Side-chain swaps in a minibinder against YqjI

The target is the bacterial transcriptional regulator YqjI.

Target sequence: MNSQLFAGTLEMLILELVSEGPTYGYEITQQVTNRSSNEFELKEGSLYPALHKMQRKKLLKSFWREVDGRRRKYYELTIQGQKALNEKRQEWKQFSSAIDRILGAQSGLA

Starting binder: DEEEEEDDAANEAEISLLRFLIRYLLRLMRRIRRRIRRAARDGSAEARRFIRAARALLRRMRRMMIDGRREIRRLQQ

Predicted structure:
């Protein structure tokens, strides 16, 4: 049993969202709220500290892009970030598969 | 000090996410228990195999919840 599955879960969530393409902080907060059906809210006051910590761990890198005449800081995965995401995906996939086998959720999720 | 304040804010978000995940696990465990009760009425060898697998999964999920609560305590220190 992988007892570390919950460690770094916020990091995994952010890595998943950023893996879909470069994105910025406000967009991340919106996606977290929407995808959790409002059951989990990630506020900007918590998000940016998490993003900065992930940059210090070299899981993310950032760059500036001009949008509507304003500079906005975008984030994207580093190679290390993609590797970390792949490892966490494997752990969660194994757990998710066990759930599907017992509950038959593939008919409702496929 | 500023780094420490950022780490505290990140920890609070992690705790909130962990609490959400624990609630989600509890809902799944209730569904699994209902499936076990239904299978117990069948009595077949296939139903017995299903029950064994489902009970093993419940034990894994209980351990995950214990680990999740321990992680919350660690982050609160």
């Amino acid at each position: 049993m992988n007892s570390q599955l919950f460690a770094g879960t916020l990091e995994m969530l952010i890595l998943e969202l950023v893996s879909e393409g470069p994105t910025y902080g406000y967009e991340i907060t919106q996606q977290v709220t929407n995808r959790s059906s409002n059951e989990f809210e990630l506020k900007e006051g918590s998000l940016y500290p998490a993003l900065h910590k992930m940059q210090r761990k070299k899981l993310l890198k950032s760059f500036w892009r001009e949008v509507d005449g304003r500079r906005r800081k975008y984030y994207e995965l580093t190679i290390q970030g993609q590797k970390a995401l792949n490892e966490k995906r494997q752990e969660w996939k194994q757990f998710s598969s066990a759930i599907d086998r017992i509950l038959g959720a593939q008919s409702g999720l496929a | 000090d500023e780094e420490e304040e950022e780490d505290d804010a990140a920890n609070e978000a992690e705790i909130s996410l962990l609490r959400f995940l624990i609630r989600y696990l509890l809902r799944l465990m209730r569904r699994i228990r209902r499936r076990i009760r239904r299978a117990a009425r069948d009595g077949s060898a296939e139903a017995r195999r299903f029950i064994r697998a489902a009970r093993a999964l419940l034990r894994r999920m209980r351990r995950m919840m214990i680990d999740g609560r321990r992680e919350i305590r660690r982050l609160q220190q």

All structures and binding changes described here come from computer predictions for each variant, and none has been measured.

The starting binder is the first template, the design on which swaps are made and against which they are judged. Is its E3Y, L17M, L25W variant affinity-enhancing, affinity-reducing or neutral?

Prediction: Neutral, so the template stays. All three swaps lie in the binder's first helix. Y3 still rests against target R56 but cannot form glutamate's salt bridge. M17 keeps leucine's contacts with target T9, L10 and F40 and adds L13, while the larger W25 reaches target W92 as well as F6 and F95. Contacts lost elsewhere, with target A50 and I99, may offset these gains.

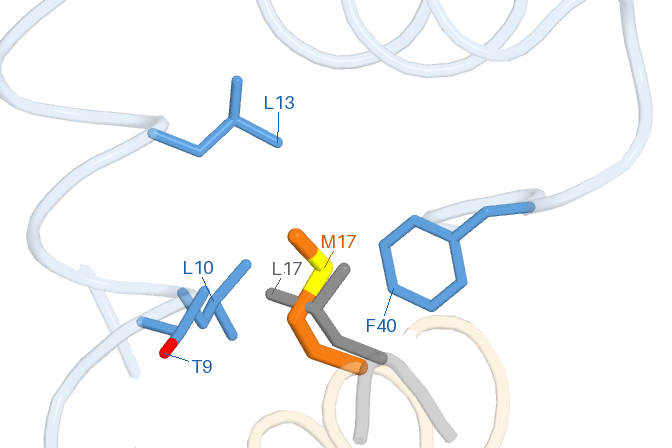
Binder swap L17M beside target T9, L10, L13 and F40, with the old side chain gray, the new one orange and target residues blue. Only one of the repeated predictions is pictured each time, with dashes for its possible hydrogen bonds; only those that persist from model to model count as bonds in the text.

Is the L57M variant a poorer binder than the template?

Prediction: Yes, a poorer binder, and it is dropped. At this second-helix position, methionine meets target A98, I99 and I102 just as leucine does. However, binder A54 loses target I102, and binder M61 loses target F95. Branched leucine may fit this hydrophobic patch in a way that lets its neighbours settle too.

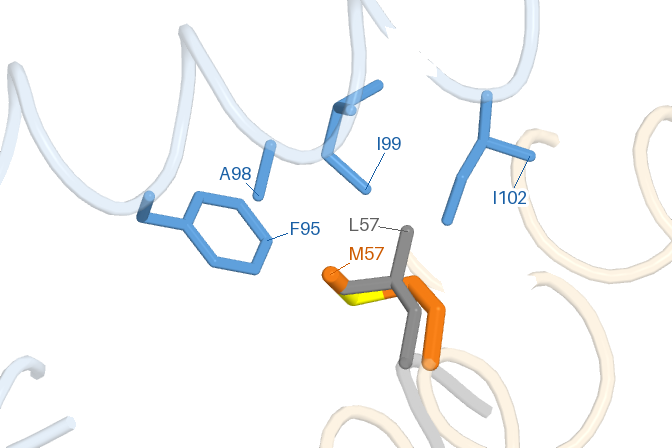
Binder swap L57M with target F95, A98, I99 and I102.

Claim: the E6M variant and the template bind the target about equally. True or false?

Prediction: True, about equally, and the template keeps E6. This first-helix glutamate lies against target P49 and H52, hydrogen bonds to H52 and forms a salt bridge with R56. Methionine preserves the packing without either polar bond, which suggests that those bonds add little net benefit.

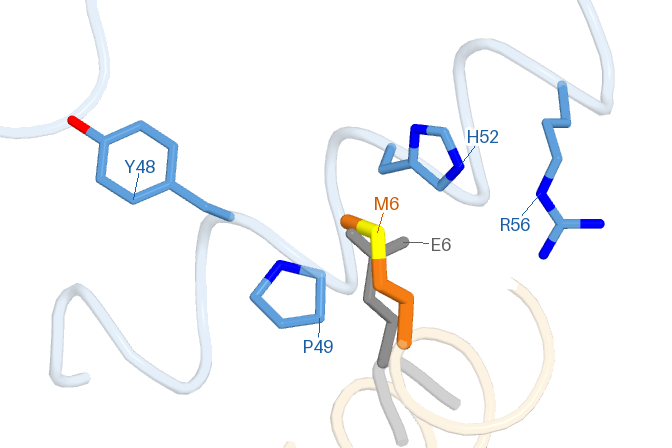
Binder swap E6M with target Y48, P49, H52 and R56.

Do E14N, L57A and M64Q together give better affinity than the template has?

Prediction: No, poorer affinity, and none is kept. Binder E14 hydrogen bonds to the backbone of target T9 and L10, whereas the shorter asparagine bonds only to L10. In the second helix, A57 leaves target A98 and I99 and only grazes I102, and Q64 loses target F6. Reduced hydrophobic contact is a plausible cause, but the swaps cannot be judged separately.

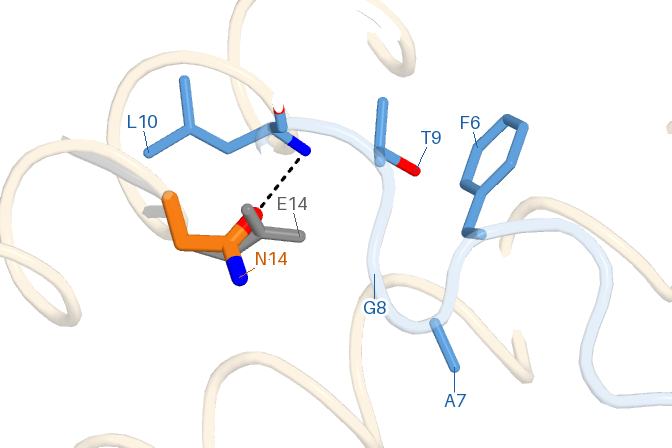
Binder swap E14N with target F6, A7, G8, T9 and L10.

Would you expect the combination of E3Q, E6L and R27K to improve or spoil binding?

Prediction: It seems to do neither, so the template stands. Binder Q3 and L6 give up the salt bridges to target R56, and L6 also loses target H52 while retaining P49. K27 does not maintain arginine's bridge to target E39. These first-helix charge pairs appear dispensable, perhaps because water competes well for the charged groups.

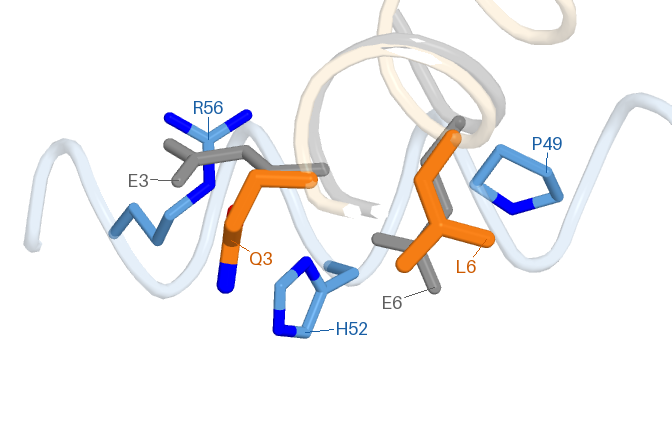
Binder swaps E6L and E3Q with target P49, H52 and R56.

How does the F20Y, A54K, R63G variant look for binding?

Prediction: Poor; binding deteriorates, and the variant is set aside. Binder Y20 meets target E39 and F40 as phenylalanine does. K54 trades alanine's packing against target I102 for a hydrogen bond to that residue's backbone. Binder position 63 has no lasting target contact either way, though glycine could loosen the second helix. Elsewhere, binder E6, L21 and L25 lose target P49, T9 and F95, respectively.

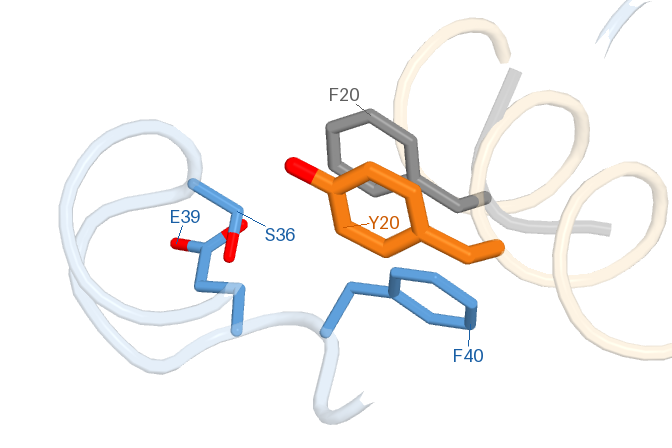
Binder swap F20Y with target S36, E39 and F40.

How would you classify the E14H, L17E, I22G variant: affinity-enhancing, affinity-reducing or neutral?

Prediction: Affinity-reducing, leaving the template as it is. Binder H14 touches target A7 but loses glutamate's backbone hydrogen bonds to T9 and L10. E17 gains a bond to the backbone of target L10, yet puts a charge beside hydrophobic L10 and F40. G22, like isoleucine, only brushes target F6, and it may weaken the first helix. Any of these could contribute.

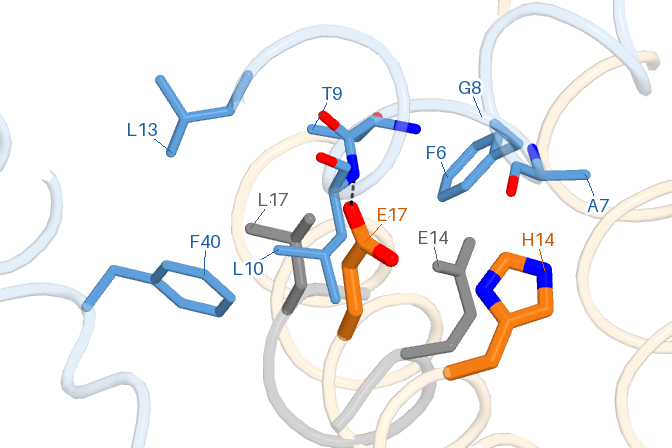
Binder swaps L17E and E14H with target F6, A7, G8, T9, L10, L13 and F40.

Does the L25I, A53S, M64R variant bind more poorly than the template?

Prediction: No, it is an equivalent binder, and it is not adopted. Binder I25 retains target F6 and F95, and S53 stays at the fringe of target I102. R64 keeps methionine's contacts with target L5, F6 and F95 and adds N2. Arginine's long carbon stem may stand in for methionine despite its charged tip.

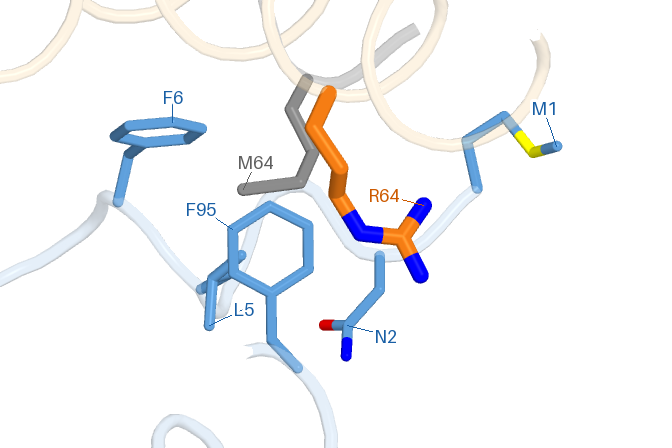
Binder swap M64R with target M1, N2, L5, F6 and F95.

Claim: the E3Q, I22M, A53E variant binds about as well as the template. True or false?

Prediction: False; the variant binds better and becomes the template. Binder M22 settles against target F6, which isoleucine only skims, and flexible methionine often fits well against aromatic rings. Q3 stays against target R56 without the salt bridge, and E53, like alanine, hardly reaches target I102. The F6 contact is a tempting explanation, but no variant isolates it.

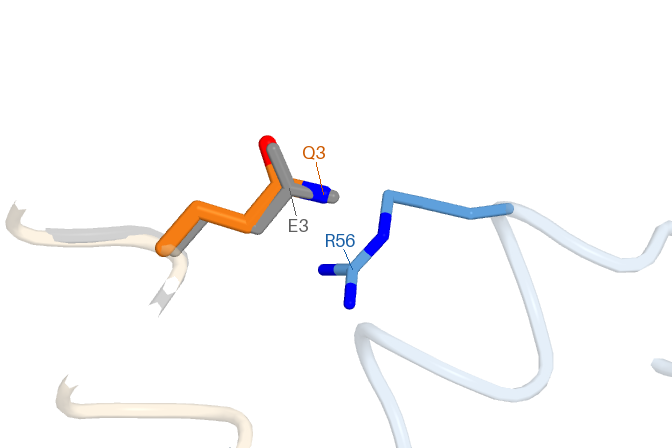
Binder swap E3Q with target R56.

Do R23Y, R31L and R60V give better affinity than this new template has?

Prediction: No, about equal affinity, so they are left behind. Binder position 23 makes no consistent contact with the target before or after. L31 lies against target L103 as arginine does, suggesting that this contact needs no charge. V60 picks up target M1, and binder M64 and D67 engage target S3, without a clear predicted benefit.

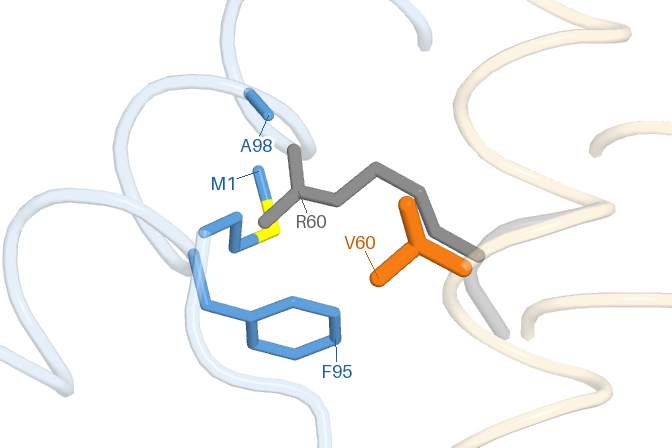
Binder swap R60V with target M1, F95 and A98.

Can you say whether G68S tends to improve or spoil binding?

Prediction: It tends to improve it, and S68 joins the template. Glycine and serine both sit at the margin of target F6, so direct contact does not explain the gain. Elsewhere, binder R60 meets target M1, M64 meets target S3, and D67 hydrogen bonds to S3, while some packing disappears, including binder M22 against target F6. Serine is less flexible than glycine and may steady or reposition the second helix.

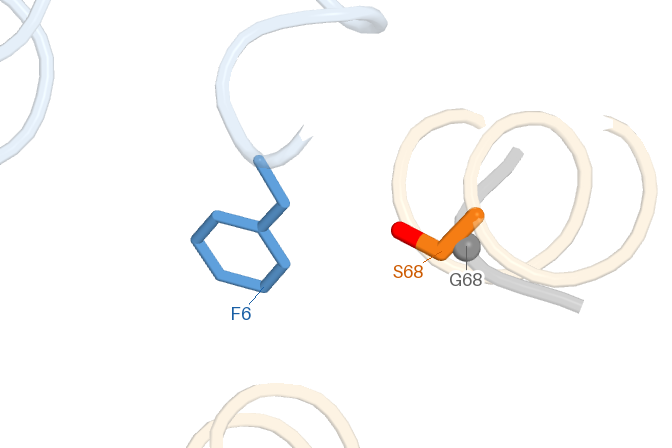
Binder swap G68S with target F6.

How do F20L, F50L and R60F look for binding?

Prediction: Promising; binding improves, and all three enter the template. Binder R60 touches target M1 but sits near the like charge of target R101. F60 removes that pairing and spreads across target M1, N2, S3 and F95. Binder L20 meets target F40 as well as E39, while L50 largely withdraws from target I102. Broader packing and less repulsion at position 60 plausibly help, although F60 is not tested alone.

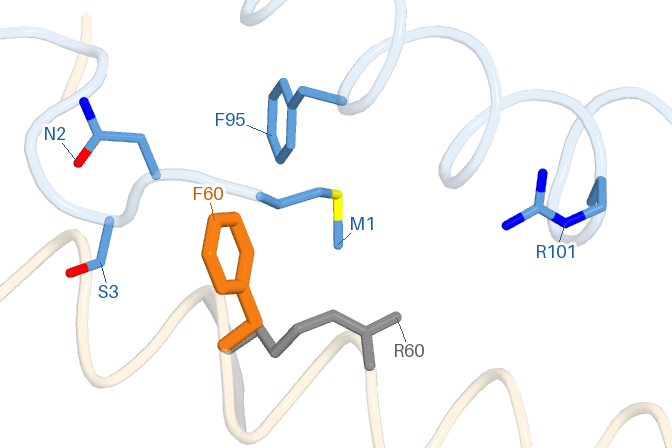
Binder swap R60F with target M1, N2, S3, F95 and R101.

Should Y24W be classed as affinity-enhancing, affinity-reducing or neutral?

Prediction: Neutral, so the template retains Y24. This first-helix tyrosine has no persistent target partner, whereas tryptophan reaches the aromatic target residues F6, W92 and F95. The chemistry looks well matched, and the contacts do not explain why it brings no predicted gain.

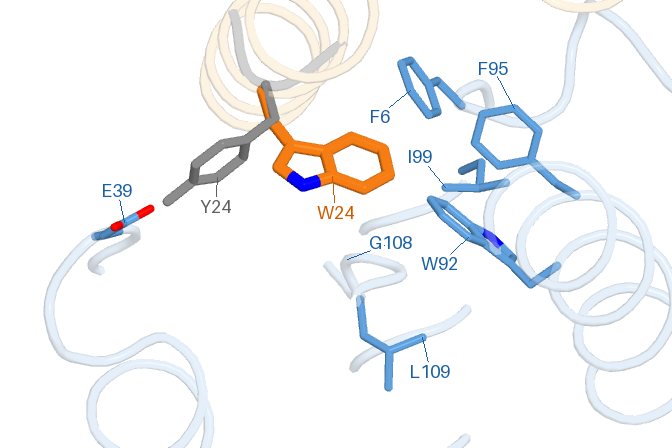
Binder swap Y24W with target residues including F6, W92, F95 and I99.

Is the R31I, R35Y, M64Q variant a poorer binder than the template?

Prediction: Yes, a poorer binder, and it is discarded. Binder Y35 adds target I102 and Q106, but I31 scarcely reaches target L103, and neighbouring I32 loses both I102 and L103. Binder Q64 hydrogen bonds to the backbone of target S3 and L5 while giving up F6 and F95. The new polar bonds may not repay the lost hydrophobic packing.

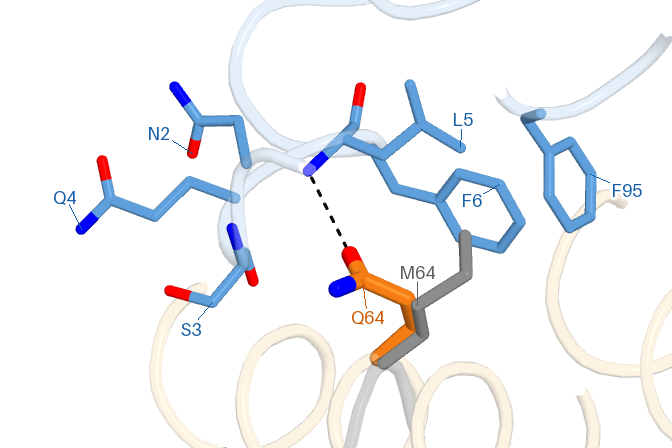
Binder swap M64Q with target N2, S3, Q4, L5, F6 and F95.

Claim: the S16E variant and the template bind about equally. True or false?

Prediction: True, about equally, and S16 stays. The longer glutamate extends from the first helix to target F40, which serine only just reaches, while binder R35 loses target L109. A charged side chain probably gains little from leaning on a hydrophobic ring.

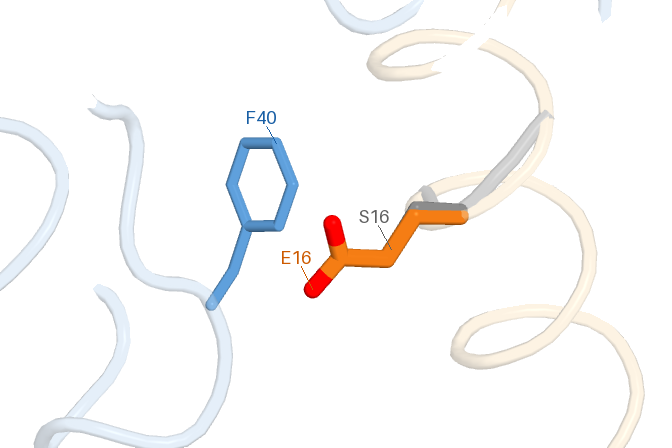
Binder swap S16E with target F40.

Does combining L17V, E53W and M64V give better affinity than the template has?

Prediction: No, about equal affinity, and the template is unchanged. The shorter valines reach less of the target: V17 keeps T9 and F40 but loses L10, and V64 keeps S3 and F6 but loses L5 and F95. Binder W53 gains target R101, whose positive group can stack favorably on an aromatic ring. That may compensate, or the lost contacts may matter little.

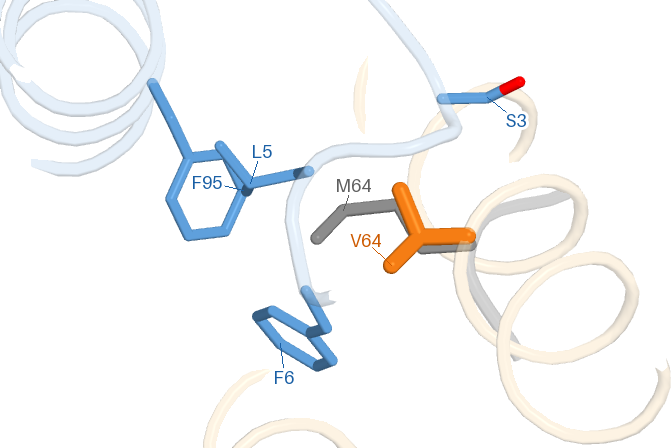
Binder swap M64V with target S3, L5, F6 and F95.

The best design overall carries E3Q, F20L, I22M, F50L, A53E, R60F and G68S. It is predicted to bind far better than the starting binder, and its interface is modelled with confidence.

Final binder: DEQEEEDDAANEAEISLLRLLMRYLLRLMRRIRRRIRRAARDGSAEARRLIREARALLRFMRRMMIDSRREIRRLQQ

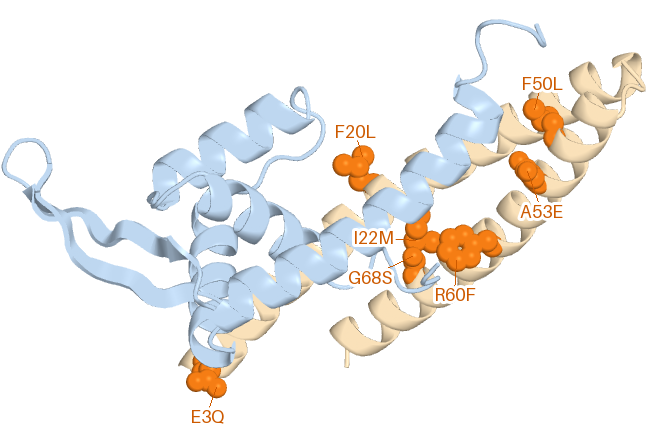
The whole final complex, with the target pale blue, the binder pale orange and side chains that differ from the start as orange spheres.

The predictions favor a largely hydrophobic face spanning both binder helices. On the first, L18, L21 and L25 gather around target F6, L17 and L20 cover target F40, and I32 meets target I102 and L103. On the second, small A54 sits against target I102, and L57, preferred over methionine, fits target A98 and I99. Aromatic F60 and long M64 span the target's N-terminal loop and F95, although arginine or valine at 64 is tolerated alongside other swaps.

Among polar binder positions, the predictions favor serine over glycine at 68, the only gain isolated to one swap. The best design also keeps E14 hydrogen bonded to the target backbone at G8, D67 bonded to target S3, N11 bonded to target K53, and D7 paired with target R56. The salt bridges from binder positions 3, 6 and 27 appear optional.

The predictions argue against replacing binder E14, putting a charge at 17 or 54, shrinking 57 to alanine, placing glutamine at 64 or introducing glycine into either helix, though each of these warnings comes from combined swaps. Added contacts alone do not ensure better predicted binding, so the safer course is to preserve the hydrophobic fit around target F6, F95 and I102.